Designing a minibinder against N-acetylglutamate synthase

The target is a GNAT-family N-acetylglutamate synthase from Hyphomicrobiales, and the sequence used may be just one domain of it.

Target sequence: MPDSIVLRQAAASDRDALVAMQRAAYEPNRTIIGGTPTPLSWDYDAVLDEWEVWLAEDEAGLCGALILEARPDELYIQSVAVAPAAKGRGVGNRLLAYDERRALQTSRDRLTLTANALMTFNIDWYGRKGFVVYEIEMIGQRRRVHMAKALHASALPPP

The binding site spans a helix, the neighboring strands and nearby loops. The binder is a 65-residue protein with three helices.

Starting design: SEESKAEEMLDVAAEVIAEEQGIDHDSLSDEEKRELVNEYIANGGSYLEVVIEAQARIQERRRRQ

A model of the two together, with the target as the first chain:
């Protein structure tokens, strides 16, 4: 049974594969939000240099990515991406569980993120995972939704 | 703080849902409020719509202070 998804930290040599996967995962969001999804505007050399990038892989290859920014009191989720071909296999849940472990491993007791309000499926998914909205920010005609999840070591699933 | 904002938002979001369902929000513990919100989302309710309304209430209450 492919409970065969493995996470590893990305290296600089992974940049092109990461960009391709991020493009495939985020391109459908363009029509939902009416603009360029933020991860499609990034300089991925800088991303790999400045942020933690974790890759999820299975027998078919790269199936997801988690991009994290460590902040003084929180671990900020810059991106949780699942390759379109891997959707429906729990890859997102695996990435988020790993994110929770990384926060605790780095002495942070909460996860935070920002989502475009038009991504209602994502906001509802984070809500089901225990994230709470703490602010909705207006930027021009756009709404950004700020969410946080408090963490305890006993809340992590077994490896 | 983000934590105190989250607690206030959760409280008022639970209030919004409780009103829709005819539940006395004041009788709910913090854990019961969390459960109410989680169950609402699990049953197909829109979390975003609830928190937009909750934030509007919070802002209105602050204007009156």
């Amino acid at each position: 049974m492919p409970d065969s998804i493995v996470l590893r930290q990305a290296a600089a040599s992974d940049r092109d594969a990461l960009v391709a996967m991020q493009r495939a995962a985020y391109e459908p969001n363009r029509t939902i939000i009416g603009g360029t999804p933020t991860p499609l505007s990034w300089d991925y050399d800088a991303v790999l240099d400045e942020w933690e990038v974790w890759l999820a892989e299975d027998e078919a290859g790269l199936c997801g990515a988690l991009i994290l920014e460590a902040r003084p009191d929180e671990l900020y989720i810059q991106s949780v991406a699942v390759a379109p071909a891997a959707k429906g296999r729990g890859v997102g849940n695996r990435l988020l569980a790993y994110d929770e472990r990384r926060a605790l491993q780095t002495s942070r007791d909460r996860l935070t993120l920002t989502a475009n309000a038009l991504m209602t499926f994502n906001i509802d998914w984070y809500g089901r995972k225990g994230f709470v909205v703490y602010e909705i920010e207006m930027i021009g005609q756009r709404r950004r939704v700020h969410m946080a999840k408090a963490l305890h070591a006993s809340a992590l699933p077994p490896p | 703080s983000e934590e105190s904002k989250a607690e206030e938002m959760l409280d008022v979001a639970a209030e919004v849902i409780a009103e829709e369902q005819g539940i006395d929000h004041d009788s709910l513990s913090d854990e019961e409020k969390r459960e109410l919100v989680n169950e609402y989302i699990a049953n197909g309710g829109s979390y975003l719509e609830v928190v937009i309304e909750a934030q509007a209430r919070i802002q209105e209450r602050r204007r009156r202070q």

All structures and effects here are computed, not measured, with each effect resting on how a structure prediction model scores the interface. Each step mutates the working design, meaning the best binder so far, and is compared with it.

1. What happens with L48E, which puts an acid in place of a helix 3 leucine that rests against the target's A117? Predicted affinity decreases sharply, and the mutation is dropped. The model cannot place this binder with confidence, so there are no new contacts to interpret. A plausible reason is that a carboxylate pays heavily to shed its water beside a largely nonpolar surface.

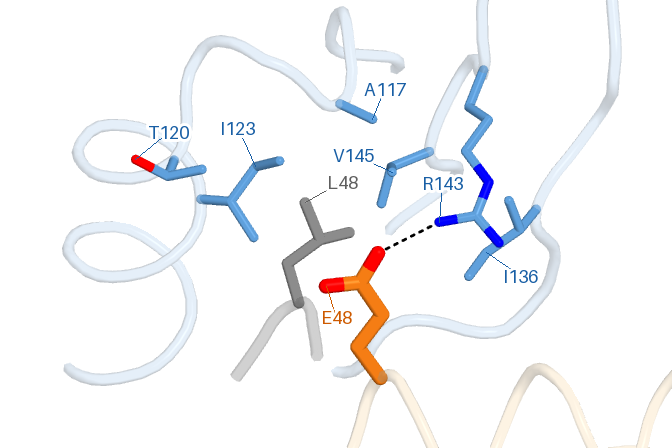
L48E near target residues A117, I123, I136 and R143, with the old side chain in gray, the new one in orange and the target's residues in blue. The close-ups each come from a single predicted structure, whose polar contacts are dashed; the text counts only contacts that most of the models share.

2. The binder's M9, in helix 1, lies against target residues V133 and Y134. How does M9F fare there? It is inferior by the score, so methionine stays. The phenylalanine keeps both partners and also reaches the target's I136, but the binder's I52 loses its own contact with I136. The rigid ring may displace packing that the flexible methionine leaves intact.

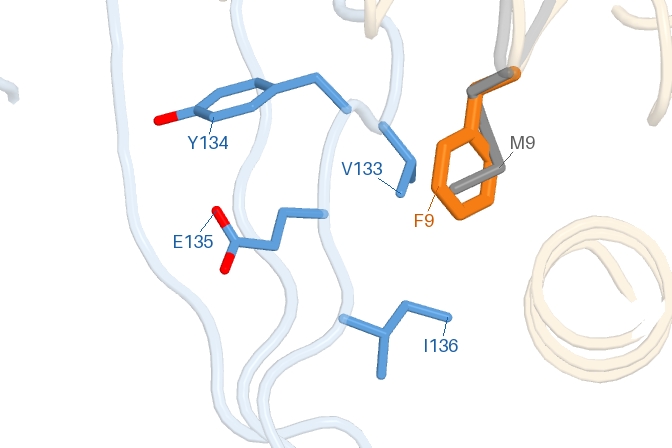
M9F beside target residues V133, Y134 and I136.

3. What does M9I do to the same methionine and its contacts with the target's V133 and Y134? The predicted effect is negative, and the starting design is retained. Isoleucine touches Y134 but no longer V133. It is shorter and branches close to the backbone, so it probably cannot follow the path methionine takes across the strand.

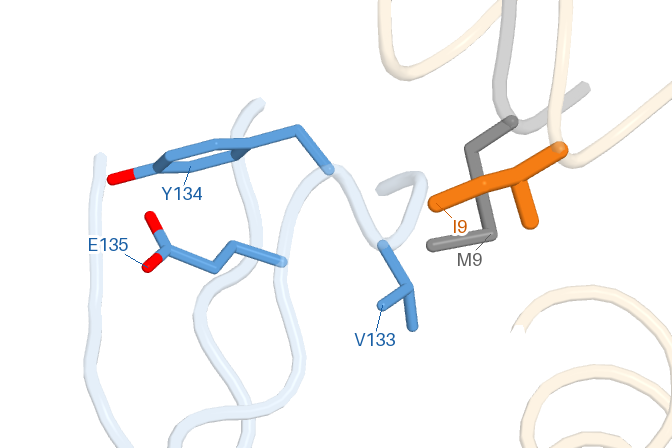
M9I with target residues V133, Y134 and E135.

4. In helix 2, the binder's N38 only grazes the target's G127. What follows from N38I? Predicted affinity increases greatly, and this becomes the working design. The isoleucine makes only light contact with the target's G127, R128 and G130, while the binder's Y47 gains packing against the target's I123. These small changes do not fully explain so large an effect. A nonpolar side chain may suit the end of the target helix better than an amide, or help the binder settle into place.

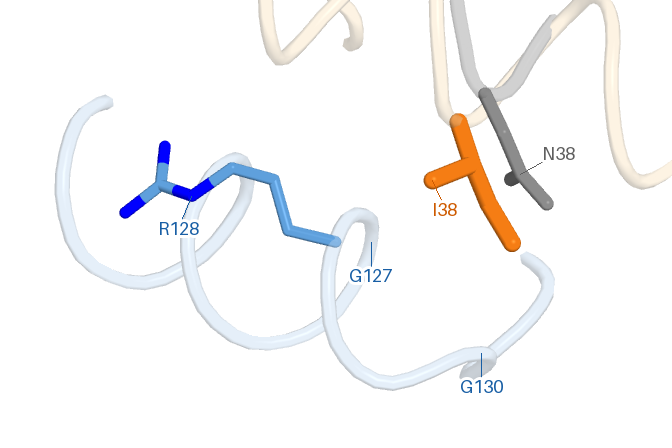
N38I near target residues G127, R128 and G130.

5. How does V51I affect helix 3, where the binder's valine sits against the target's V133 and I136? Predicted affinity decreases, and valine is kept. Isoleucine has the same partners, but the binder's M9 loses contact with the target's Y134. The extra carbon seems to gain nothing locally and may nudge the adjacent packing out of place.

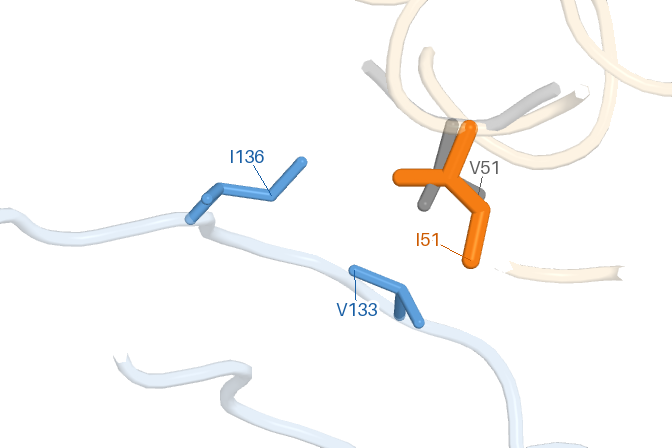
V51I against target residues V133 and I136.

6. The binder's A6, in helix 1, just brushes the target's V132 and Y134. What is the effect of A6R? The score is essentially unchanged, and the mutation is not adopted. Arginine packs against Y134 but brings positive charge close to the target's R110. Meanwhile, the binder's E2 gains packing against R110 and loses its hydrogen bond to Y134. The gains and costs may simply cancel.

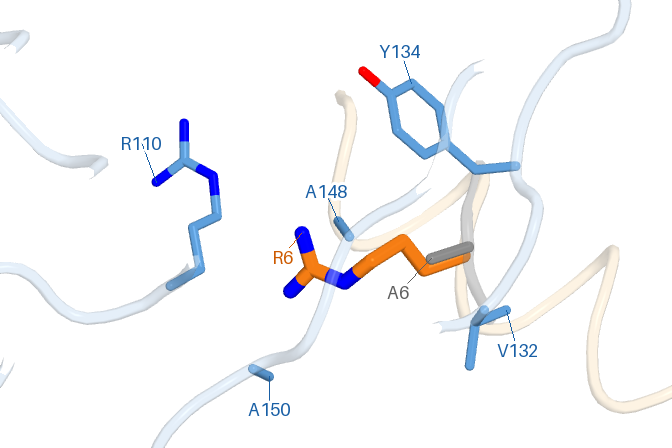
A6R among target residues R110, V132 and Y134.

7. What comes of L48M, replacing the binder leucine that contacts the target's A117? The predicted effect is neutral, so leucine remains. Methionine lies against the target's I123 and V145 instead, and the binder's L10 gains contact with the target's V132. Set beside L48E, this suggests that nonpolar character matters more at this position than the exact partner.

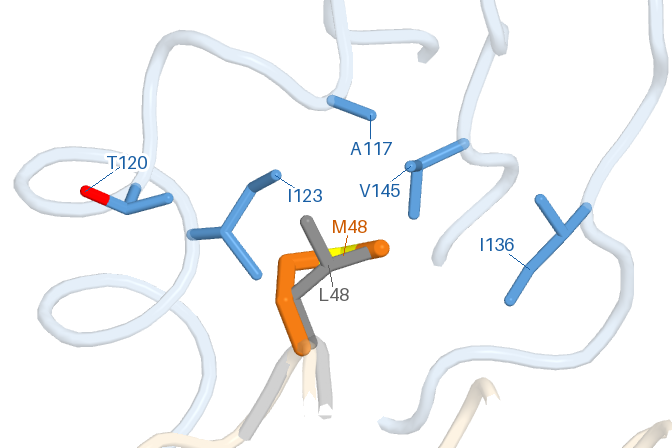
L48M with target residues A117, I123 and V145.

8. Helix 1 of the binder carries L10, which scarcely reaches the target's V132. How does L10K compare? It is inferior by the score and is set aside. Lysine does pack against V132, so closer contact alone is not enough. The contacts do not explain the loss, though a charge beside valine, or weaker packing within the binder, could contribute.

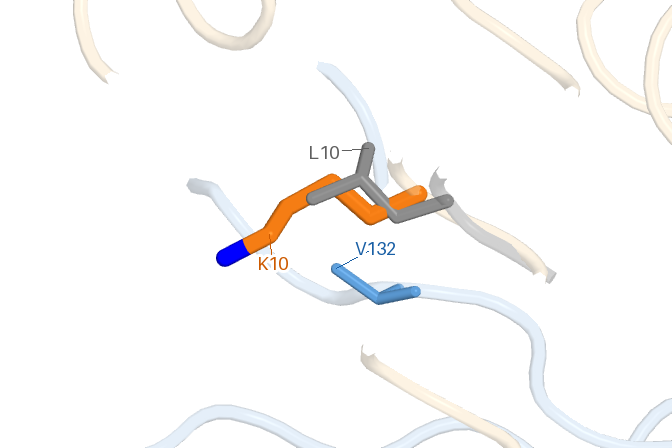
L10K next to target residue V132.

9. With N38I now in the binder, what does L48E do at the leucine that meets the target's A117? The predicted effect is strongly negative, and the working design stands. As in step 1, no reliable bound arrangement emerges. Since methionine is tolerated and glutamate fares badly in both backgrounds, the charge is the likely problem, even with the target's R143 in the vicinity.

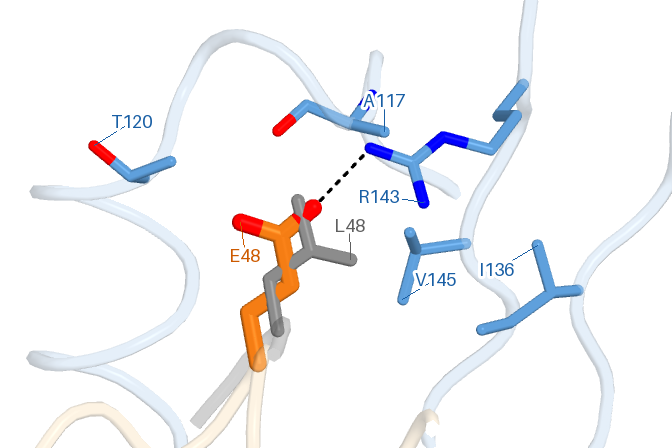
L48E with target residues A117, I136, R143 and V145.

10. The binder's Y47, in helix 3, packs against the target's I123, G127, V133 and M147. It also hydrogen-bonds to the backbone of V133 and makes a backbone hydrogen bond with the target's D124. How does Y47H perform? Predicted affinity decreases steeply, and tyrosine is retained. Histidine keeps the D124 bond and touches the target's V132 and V133, but loses the other packing and the bond to V133. The binder's L48 shifts from A117 to I136 on the target, and its L10 and I38 gain contacts with V132 and G130, respectively. The smaller, more polar ring probably cannot fill the space between the target's helix and strand.

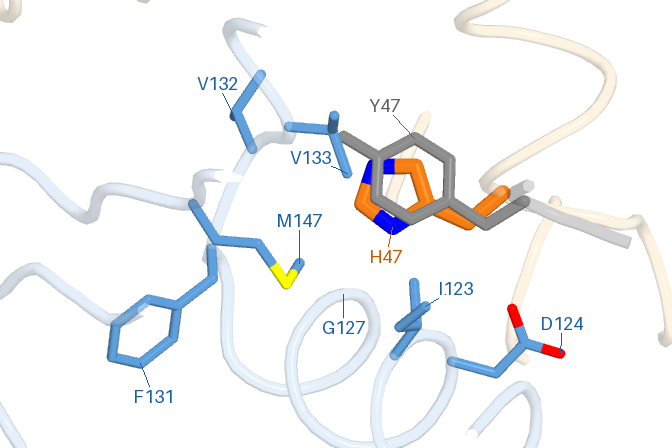
Y47H amid target residues I123, D124, G127, V133 and M147.

11. Near the start of helix 1, the binder's E3 sits close to the like-charged D109 of the target. What does E3D change? Predicted affinity holds about level, and the mutation is not carried forward. Aspartate forms a salt bridge with the target's R110. Such a pair at the edge of an interface may be worth little, because water competes for both charges.

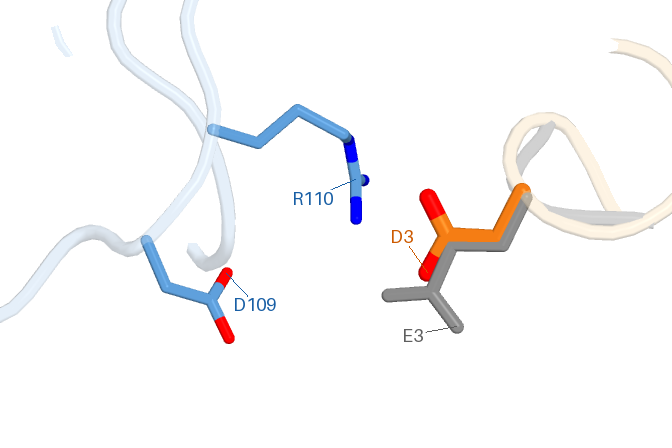
E3D near target residues D109 and R110.

12. What about M9Q, which puts an amide on the binder where methionine contacts the target's V133 and Y134? The predicted effect is negative, so M9 stays. Glutamine keeps V133 but loses Y134. The binder's Y47 also loses the target's I123, although its L10 picks up the target's V132. Together with M9F and M9I, this suggests that the position needs a side chain that is at once long, flexible and nonpolar.

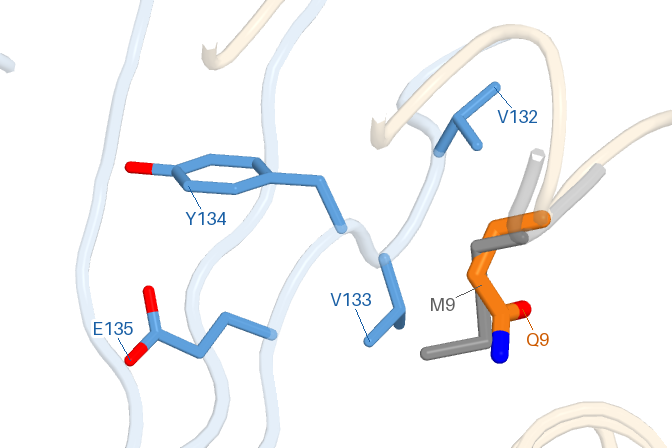
M9Q alongside target residues V132, V133 and Y134.

13. How does Y47V alter the binder, given that the tyrosine spans the target's I123, G127, V133 and M147 and bonds with D124 and V133? The variant is far inferior by the score and is discarded. Valine touches I123 and D124 and keeps the backbone bond to D124, but loses G127, M147 and both interactions with V133. The binder's L10 gains contact with the target's V132. As with histidine, the likely cost is the loss of a large ring and its hydroxyl, though these variants do not separate the two.

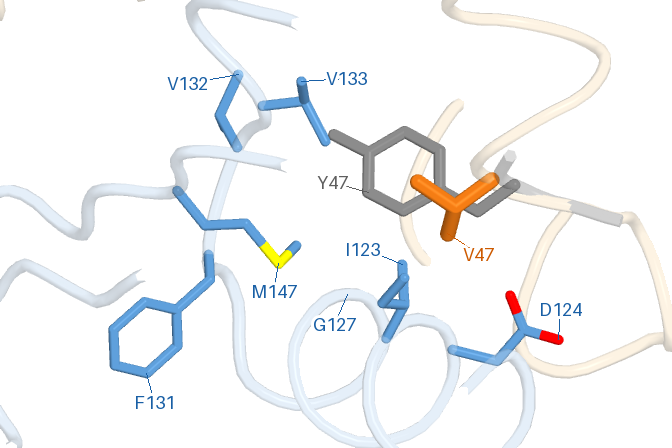
Y47V with target residues I123, D124, G127, V133 and M147.

14. In helix 2, the binder's A42 makes glancing contact with the target's R128. What results from A42P? Predicted affinity decreases by a wide margin, and alanine is kept. Proline packs against R128, but the binder's Y47 loses its backbone bond with the target's D124 and its contact with M147. Proline has no amide hydrogen to donate within a helix, so it may distort the stretch of backbone that positions Y47.

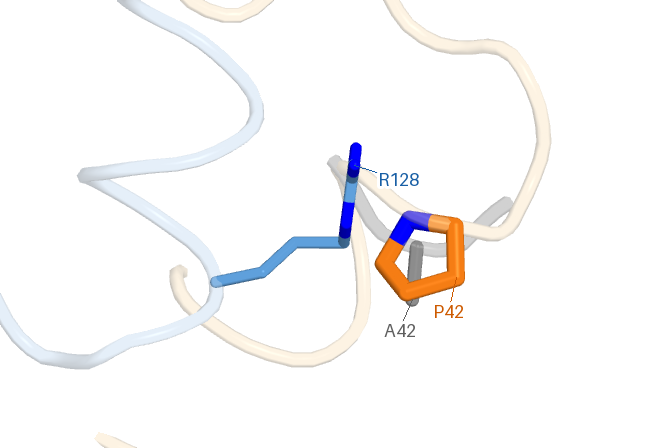
A42P beside target residue R128.

15. The binder's E2, in helix 1, forms a salt bridge with the target's R110, packs against and hydrogen-bonds to its Y134, and lies near its like-charged E74. What does E2I do? It is superior by the score and joins N38I in the working design. Isoleucine gives up the polar bonds and packs against R110 and Y134. Relief of repulsion from E74, along with nonpolar contact to the ring and the arginine's carbon chain, probably outweighs what is lost.

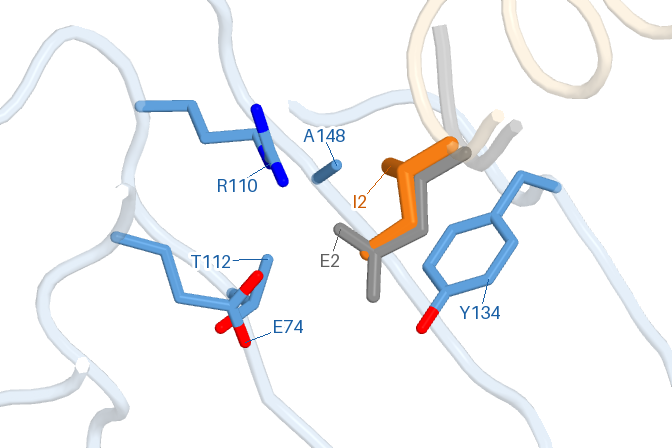
E2I among target residues E74, R110 and Y134.

16. How does I41V fare in helix 2, where the binder's isoleucine rests on the target's D124, G127 and R128? The predicted effect is negative, and isoleucine remains. Valine keeps D124 and R128 but loses G127. Glycine has no side chain to meet its partner halfway, so the extra reach of isoleucine is probably needed to cover it.

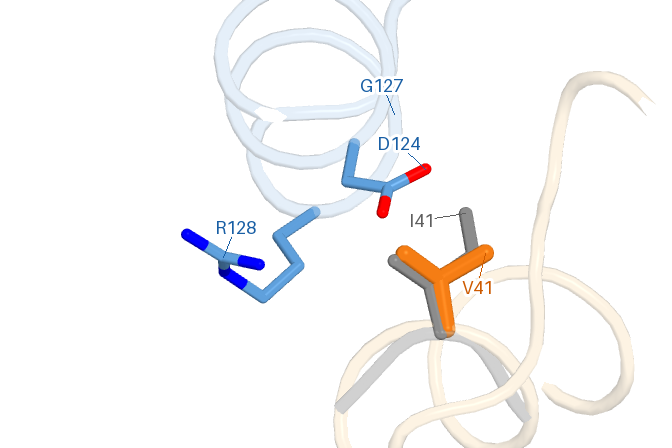
I41V against target residues D124, G127 and R128.

The best design overall is E2I/N38I, with a confidently modelled interface and a predicted affinity far above that of the start. In this complex, the binder's I38 packs against the target's R128, and its unchanged E3 forms a salt bridge with the target's R110.

Final design: SIESKAEEMLDVAAEVIAEEQGIDHDSLSDEEKRELVIEYIANGGSYLEVVIEAQARIQERRRRQ

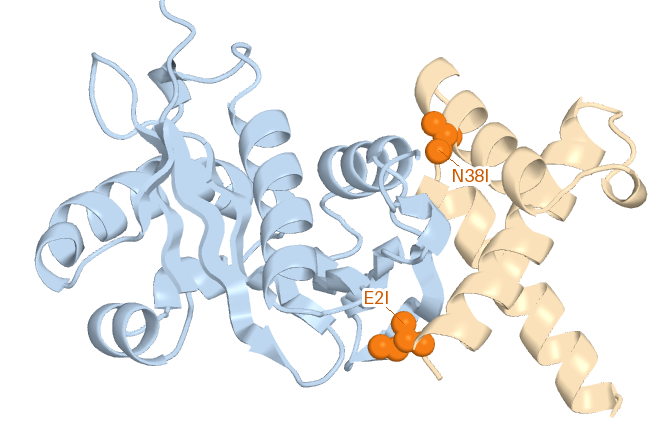
The whole final complex, with the target in pale blue, the binder in pale orange and the side chains that differ from the start as orange spheres.

For this target, the predictions favor a largely nonpolar binder face centered on tyrosine at position 47, which bridges the target's I123, G127, V133 and M147 and hydrogen-bonds to the backbone of V133. Around it, they favor leucine or methionine at binder position 48, compact valine at 51, and flexible methionine at 9 across the target's V133 and Y134. Isoleucine is preferred at binder positions 38 and 41, along the target helix, and at 2, against the target's R110 and Y134. The binder's K5 pairs with the target's E135, and its I52 and Q55 contact the target's I136, but these positions are untested.

The predictions weigh most heavily against an acid at binder position 48, a smaller residue at 47 and proline at 42. They also disfavor lysine at 10, a shorter side chain at 41, a bulkier one at 51, and rigid, branched or polar replacements at 9. Adjusting charged side chains at 3 and 6 brings no predicted gain, and an added contact is not enough to raise the score, especially when existing packing is lost.